Antibody Fv variants against a TGS domain-containing protein

The starting design is an antibody Fv that sits, mainly through CDR-H3, along a strand of a TGS domain-containing protein from unclassified Chloroflexota. Every structure, and the effect of every replacement, is inferred from computer predictions rather than measured.

Target: MFEMIISVQLHTILQRQTPEGLVRAMEVSLSDGCTIADLIAHLGIKLSPDALLIAVNGRVADVHQPLSNGDHINLMPAISGG

Starting design: VH: QVQLVQSGAEVKKPGSSVKVSCKASGGKSYIPYASWVRQAPGQGLEWMGWIYSSYGEANYAQKFQGRVIITADESSNTAYMELNSLKSEDTAVYYCAKMANLIRDLESGSLYYYIDIWGQGTMVTVSS VL: DIVLTQTPLSLPVSLGDQASISCRSSQSLLQSDGKNYLHWYLQKPGQSPKLLIYKASNRASGVPDRFSGSGSGTDFTLKISRVEAEDLGVYFCSQSTSEDGLTFGAGTKLELK

In silico complex, binder last:
């Protein structure tokens, strides 16, 4: 078993609220075969998967999509809070 | 199954340098982050530094800053630790160690991990 | 710098005993993700250390269920419910929360009476 390195950008309410929003850049290692759901759990993100917009290498994805070494992941809230 | 295989034991004189290698092998052996840890005879474990192998980015424990150089050759899956200006108190077993389950926050400098695989260790003896 | 203090430093046991080892951190190891970045390693005589418990309470692959980890914040405990001969050696706690370093406790030697 080996590990993947994944680049992750967390947007807006996942960390802090500001007028412009925030992006938090991270590097994450995961075991081969992990999915986006595993990444979300590993990062400790509490939002349900239905409340997230997920992009892998610039393309919208769901939580079941497997990850590959070098993937660039963007996570953002699917719904602006009111 | 990944294994970390280190170079053999070395006997050195005070004032000289040692360079220990650590090769990852087994399966598709990719080790993005590795640490070096030493253990003097009968003593505990002491962290020396880590390396991100892709770009040779290294960070060193303050105690070893200026004496230790950690490098990597990504194409051969091999990391190296060089310790300069050796003293008798540098006599120890030197381990390379795979950093696993890593989260690195590039903005804050937080770095969370554990070590899942240790090399077999390399005894370095410094004597006159 | 985060200091880890292990107690006891030496723990004599008979086979079949329950053993308990404490690790106290000078700073909280509970991070914003709700996880405690405190890990346990076992070093058997003549061997390199091996991962036993990661993130306070998770057993590494192949580690028997007689090993359990608990604790949060600054106080952590490793328990062995029934000590076997293969469990003898030195137990180290460790923390990893920053790019500035990995630190270890001084170790607890589990040995026969």
């Amino acid at each position: 078993m080996f590990e993947m390195i994944i680049s992750v950008q967390l947007h807006t309410i996942l960390q802090r609220q500001t007028p412009e929003g925030l992006v938090r850049a991270m590097e994450v290692s995961l075991s081969d075969g992990c999915t986006i759901a595993d990444l979300i759990a590993h990062l400790g993100i509490k939002l349900s998967p239905d409340a997230l917009l997920i992009a892998v290498n610039g393309r919208v994805a769901d939580v079941h999509q497997p990850l590959s070494n070098g993937d660039h992941i963007n996570l953002m809230p699917a719904i602006s809070g009111g | 199954q990944v294994q970390l295989v280190q170079s053999g034991a070395e006997v050195k004189k005070p004032g000289s340098s040692v360079k220990v290698s650590c090769k990852a092998s087994g399966g598709k052996s990719y080790i993005p982050y590795a640490s070096w840890v030493r253990q003097a005879p009968g003593q505990g474990l002491e962290w020396m530094g880590w390396i991100y192998s892709s770009y040779g980015e290294a960070n060193y424990a303050q105690k070893f800053q200026g004496r230790v150089i950690i490098t990597a050759d990504e194409s051969s899956n091999t990391a190296y630790m060089e310790l300069n200006s050796l003293k008798s108190e540098d006599t120890a077993v030197y381990y390379c160690a795979k950093m696993a389950n890593l989260i690195r926050d590039l903005e804050s400098g937080s770095l969370y991990y554990y070590i899942d695989i240790w090399g077999q260790g390399t005894m370095v003896t410094v004597s006159s | 710098d985060i200091v880890l203090t292990q107690t006891p430093l030496s723990l004599p046991v008979s086979l079949g005993d329950q053993a308990s080892i404490s690790c106290r951190s000078s700073q909280s190891l509970l991070q914003s993700d709700g996880k405690n970045y405190l890990h346990w390693y076992l070093q058997k005589p003549g061997q390199s250390p091996k991962l036993l418990i990661y993130k306070a309470s998770n057993r590494a692959s192949g580690v028997p269920d007689r090993f359990s980890g608990s604790g949060s914040g600054t106080d952590f405990t490793l328990k062995i419910s029934r000590v076997e001969a293969e469990d003898l050696g030195v137990y180290f706690c460790s923390q990893s929360t920053s790019e500035d370093g990995l630190t270890f406790g001084a170790g607890t030697k589990l040995e026969l009476k």

Numbering is sequential along each chain. Heavy-chain L102, R104 and L106 pair backbone to backbone with target S29, E27 and A25, while heavy-chain I103 nestles against target M26, V28, H42 and L43. Heavy-chain P32 and Y33 cover target I5, and heavy-chain K98 and D105 form salt bridges with target E3 and R24. Each variant is compared with its parent, the best design so far, and only improvements carry forward.

1. Heavy-chain Y52V with L102H is predicted to bind far worse. In the parent, Y52 grazes target I5 and E27, and the L102 backbone hydrogen-bonds to target S29. The variant has no reliable placement, and neither replacement can be singled out.

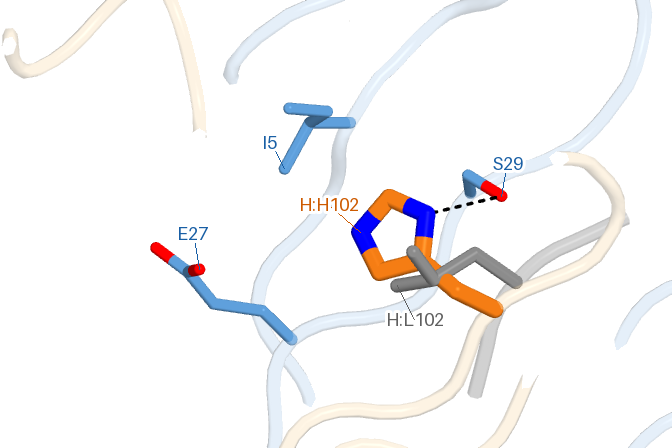
Heavy-chain L102H near target I5, E27 and S29, with the old side chain gray, the new one orange and target residues blue. Dashes in these pictures mark polar contacts in a single prediction; the description keeps to bonds found in a majority of the models.

2. Heavy-chain N101H, I103N and L106W together are predicted to be very harmful. The original side chains rest on the target's helix at H42 and L43 and its strand from A25 to V28. Putting polar asparagine in the largely nonpolar seat of I103 may contribute, but the new pose is uncertain.

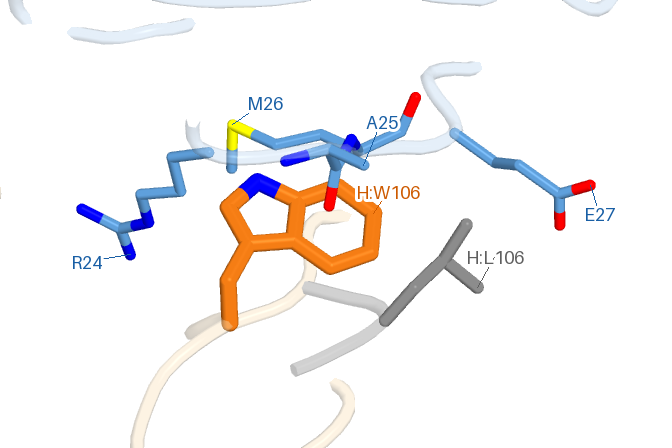
Heavy-chain L106W, overlaid on the parent's pose, beside target R24 to E27.

3. Heavy-chain D116R is predicted to bind worse. D116 lies near the similarly negative target E3, so reversing its charge looks attractive. Yet the variant cannot be placed with confidence, and the contacts do not explain the loss.

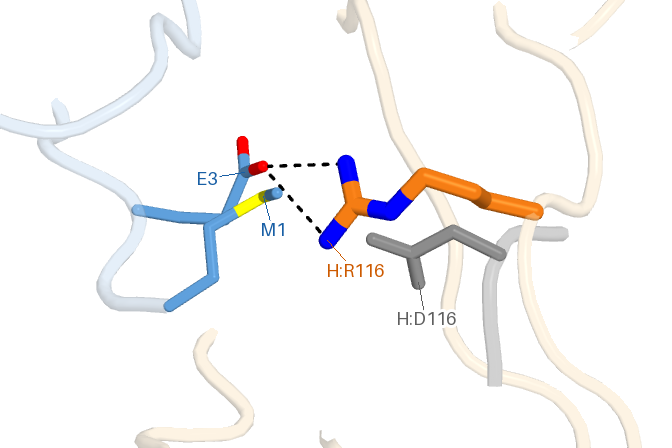
Heavy-chain D116R near target M1 and E3.

4. Heavy-chain L106V is predicted to be harmless, with no gain. Valine keeps the backbone bond and packing at target A25 and touches M26 instead of E27, while heavy-chain Y33 loses its hydrogen bond to target E27. A smaller aliphatic side chain apparently suffices.

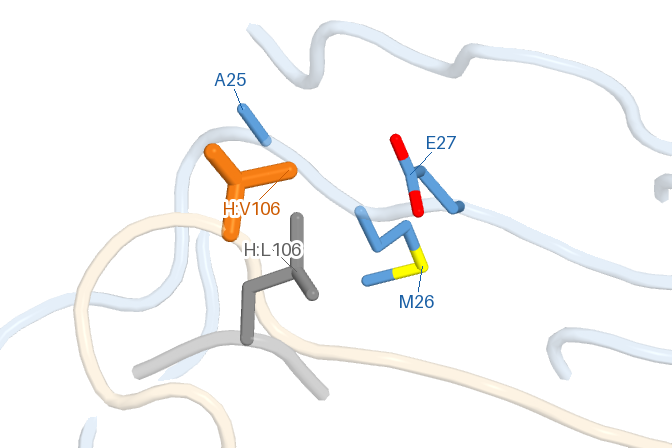
Heavy-chain L106V beside target A25, M26 and E27.

5. Heavy-chain D105L is predicted to bind better and becomes the parent. A salt bridge with target R24 gives way to packing against V23 and M26, nonpolar residues that plausibly suit leucine. Heavy-chain E107 gains a hydrogen bond to the target A25 backbone, while heavy-chain Y33 loses its bond to target E27.

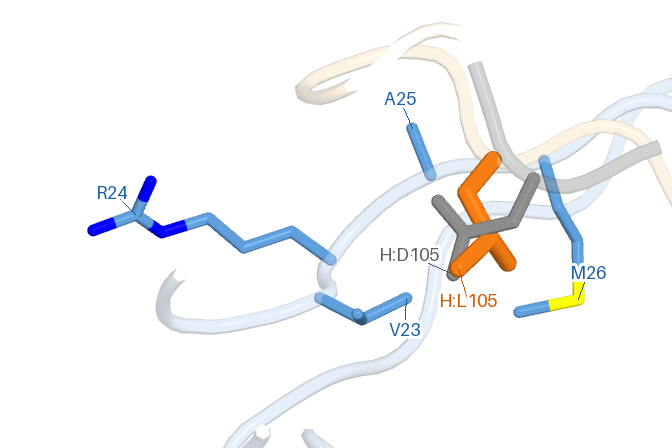
Heavy-chain D105L beside target V23 to M26.

6. With heavy-chain Y33A, K98Y and A100D, predicted binding is far worse. In the parent, these positions respectively touch target I5, form the E3 salt bridge and brush S29. No dependable pose emerges, but removing a positive charge and adding a negative one near target E3 may be costly.

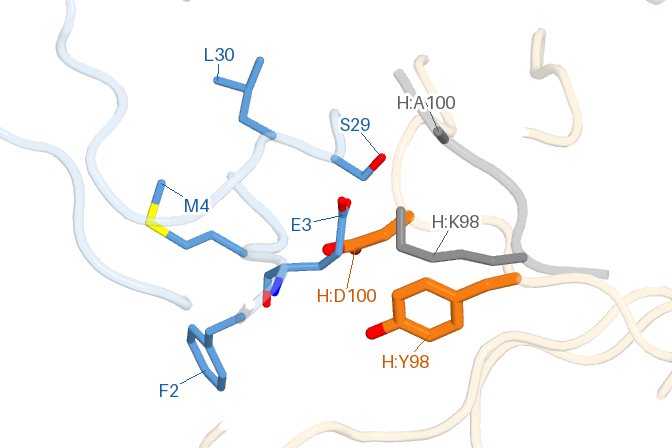
Heavy-chain K98Y and A100D, overlaid on the parent's pose, near target E3 and S29.

7. Combining heavy-chain Y30W, L102V and R104P is predicted to be very harmful. Y30 only skims target F2 and E3, whereas L102 and R104 pair with the target strand. Exchanging arginine for proline, which lacks a backbone NH, is a plausible cause, though it is not isolated and the pose is unresolved.

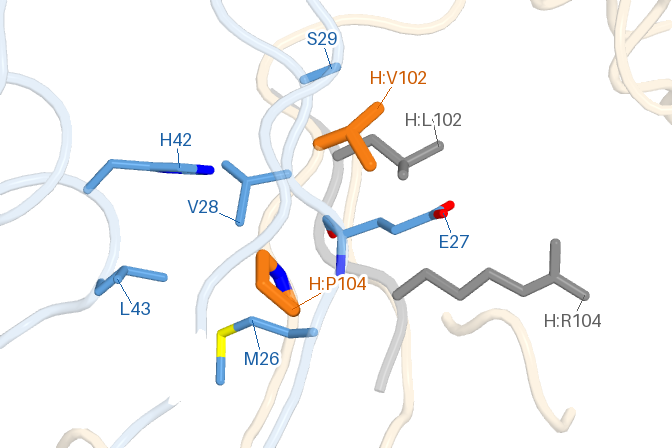
Heavy-chain R104P and L102V, overlaid on the parent's pose, along target M26 to S29.

8. Heavy-chain Y30R leaves predicted binding about the same. Where tyrosine makes only glancing contact, arginine lies against target F2 and hydrogen-bonds to N69. These added contacts bring no evident benefit, and the parent stays.

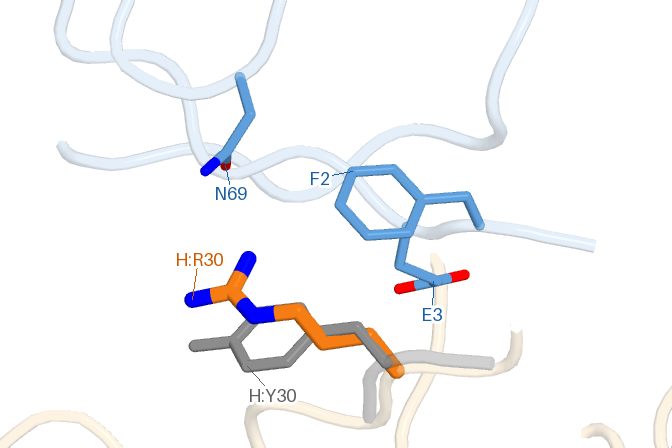
Heavy-chain Y30R near target F2, E3 and N69.

9. Heavy-chain A100S is predicted to be neutral. Alanine just reaches target S29, whereas the serine hydroxyl bonds to target E3. That bond may only repay the cost of taking both groups out of water.

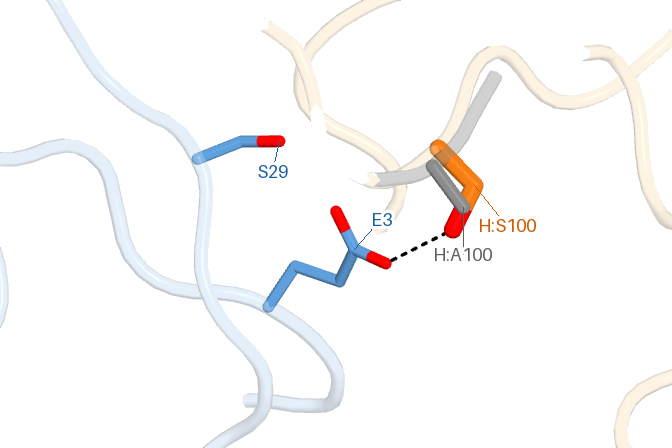
Heavy-chain A100S near target E3 and S29.

10. Heavy-chain Y52E with N101F is predicted to bind far worse. Position 52 loses its faint contact, and position 101 leaves target H42 for I5, E27, V28 and S29. Heavy-chain I103 also parts from H42, heavy-chain K98 loses packing against target E3, and heavy-chain L102 loses a bond to S29. The bulky ring may displace the loop, though Y52E could share the blame.

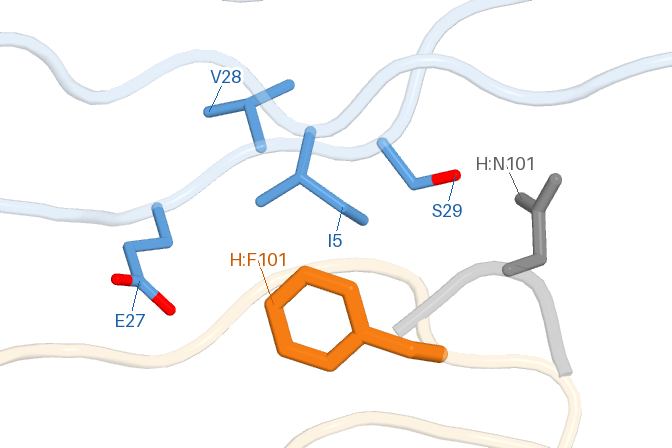
Heavy-chain N101F, with the parent overlaid on the new pose, near target I5 and E27 to S29.

11. Heavy-chain R104A is predicted to be very harmful. Arginine bonds to target E27 through its backbone, which alanine could also do, yet the variant finds no convincing pose. The side chain seems to matter in a way the contacts do not reveal.

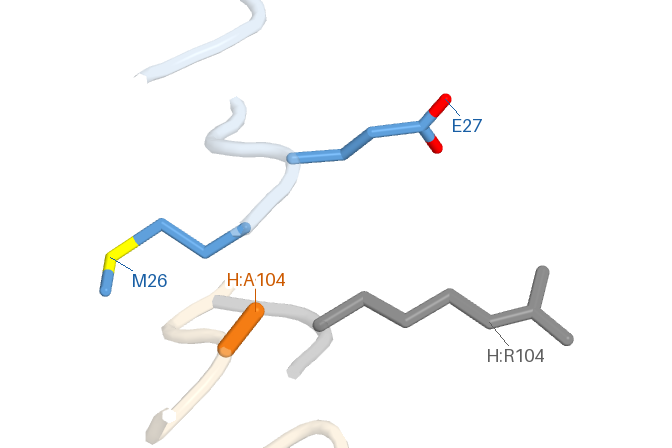
Heavy-chain R104A, overlaid on the parent's pose, beside target M26 and E27.

12. For heavy-chain N101I, the prediction is much weaker binding. Asparagine lies against target H42 and hydrogen-bonds to it, while the variant's placement is uncertain. This spot probably prefers a slim polar side chain to a bulky or greasy one.

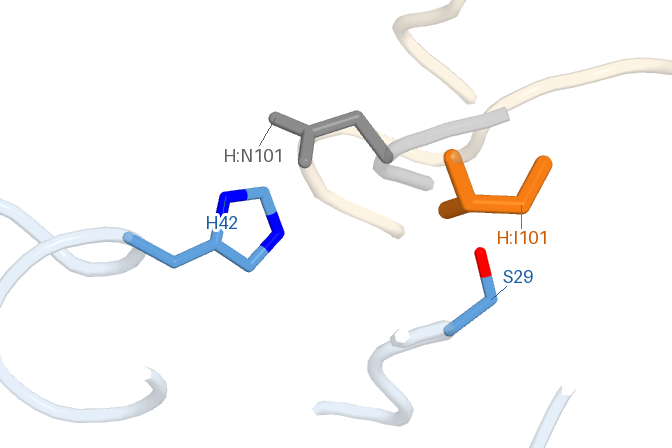
Heavy-chain N101I, overlaid on the parent's pose, near target S29 and H42.

13. Heavy-chain L102V with light-chain D33N is predicted to be helpful, and both carry forward. Valine preserves the backbone bonds to target S29. Light-chain position 33, previously marginal, now bonds to the target H42 backbone and touches L43. Light-chain K35 loses its own bond to H42, and heavy-chain Y33 leaves target I5. Asparagine can donate a hydrogen bond where aspartate cannot, and valine favors strands, so either may contribute.

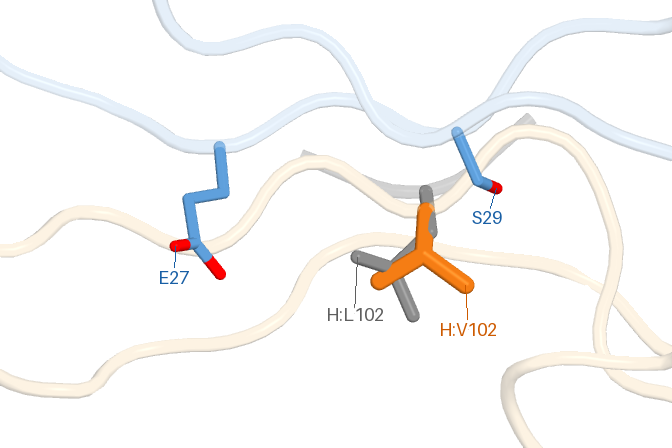
Heavy-chain L102V beside target E27 and S29.

14. Heavy-chain R104Q with light-chain Y37R is predicted to bind far worse. In the parent, R104 pairs with target E27 and Y37 grazes target H42. The variant has no trustworthy pose. The result fits a need for arginine at 104, although Y37R may also hurt.

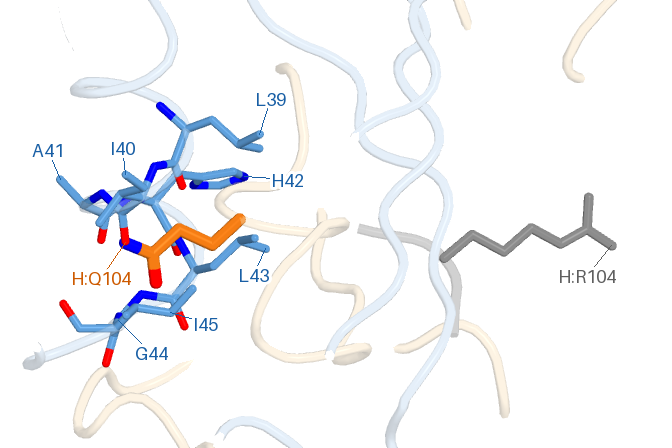
Heavy-chain R104Q, overlaid on the parent's pose, with target L39 to I45.

15. Heavy-chain S108T improves predicted binding and is kept. Serine scarcely meets target E20, whereas threonine packs against it, perhaps thanks to its extra methyl group. The gain comes even though heavy-chain E107 loses a salt bridge with target R24 and heavy-chain S110 loses a hydrogen bond to E20.

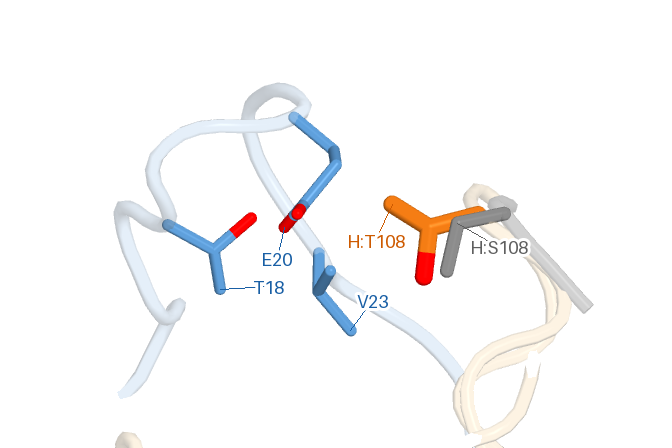
Heavy-chain S108T near target T18, E20 and V23.

16. Heavy-chain Y30R, Y52L and N101E together are predicted to bind better, giving a new parent. Position 30 trades packing against target M1 for light contacts around F2, and position 52 stays peripheral. E101 retains the packing and backbone bond at target H42 but not the bond to S29, and light-chain S32 loses its bond to target R16. These contacts neither explain the gain nor assign the credit.

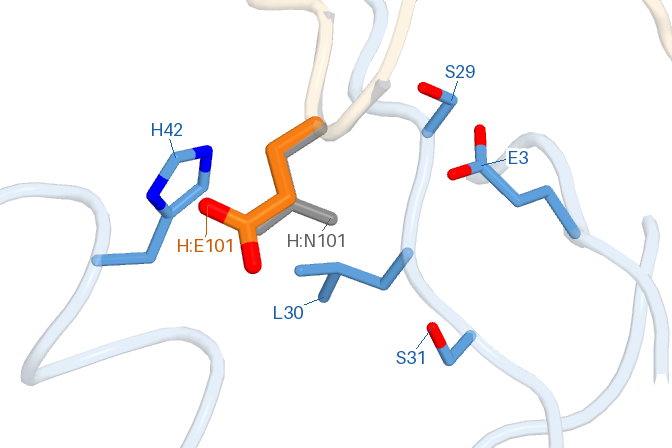
Heavy-chain N101E near target S29 and H42.

17. Heavy-chain Y55F with light-chain Y37I is predicted to be very harmful. Position 55 still brushes target E27, but position 37 loses its slight contact with target H42. Light-chain S32 comes away from target R16, and light-chain N33 from H42 and L43. Y37 may therefore support CDR-L1, though it is never replaced alone.

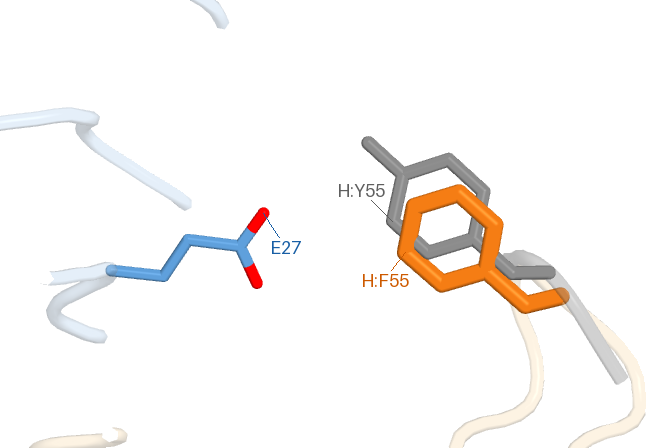
Heavy-chain Y55F near target E27.

18. Heavy-chain K28T is predicted to make little difference and is not kept. Threonine has less contact with target F2 than lysine does, while heavy-chain E107 regains its salt bridge with target R24. The two effects may offset each other.

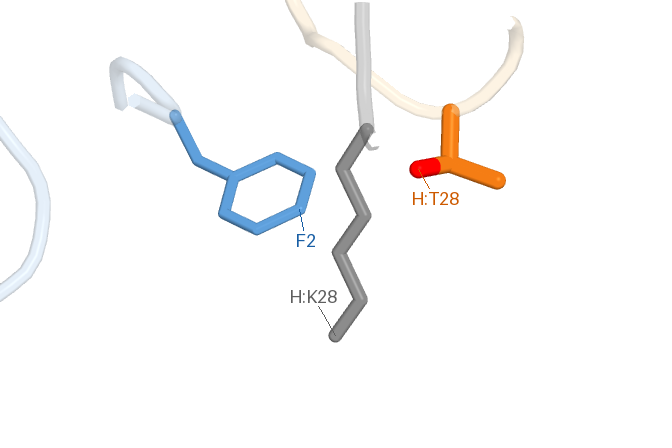
Heavy-chain K28T near target F2.

The best design is variant 16, which has a confidently modelled interface and is predicted to bind far better than the start. It carries heavy-chain Y30R, Y52L, N101E, L102V, D105L and S108T, plus light-chain D33N.

Final design: VH: QVQLVQSGAEVKKPGSSVKVSCKASGGKSRIPYASWVRQAPGQGLEWMGWILSSYGEANYAQKFQGRVIITADESSNTAYMELNSLKSEDTAVYYCAKMAEVIRLLETGSLYYYIDIWGQGTMVTVSS VL: DIVLTQTPLSLPVSLGDQASISCRSSQSLLQSNGKNYLHWYLQKPGQSPKLLIYKASNRASGVPDRFSGSGSGTDFTLKISRVEAEDLGVYFCSQSTSEDGLTFGAGTKLELK

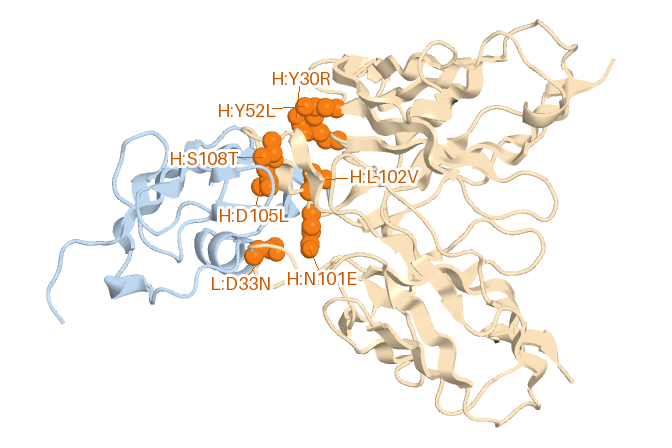
The final complex, with the target pale blue, the binder pale orange and side chains that differ from the start as orange spheres.

Against this target, the predictions favor a CDR-H3 whose backbone at heavy-chain 102, 104 and 106 pairs with target S29, E27 and A25. Along that heavy-chain stretch they favor valine or leucine at 102 and 106, isoleucine at 103 against target H42 and L43, arginine at 104, leucine at 105 over target V23 and M26, and threonine at 108 beside target E20. Polar contacts frame this core: asparagine or glutamate at heavy-chain 101 and asparagine at light-chain 33 meet target H42, and heavy-chain K98 pairs with target E3. Support for K98, E101, V102, I103 and light-chain N33 comes only from combined replacements.

The predictions argue against replacing heavy-chain R104, putting a large hydrophobic residue at heavy-chain 101, changing heavy-chain D116 to arginine and, less certainly, removing light-chain Y37. Added hydrogen bonds at heavy-chain 30 or 100 give no predicted gain alone, whereas closer packing at 105 and 108 is favored even at the cost of a salt bridge.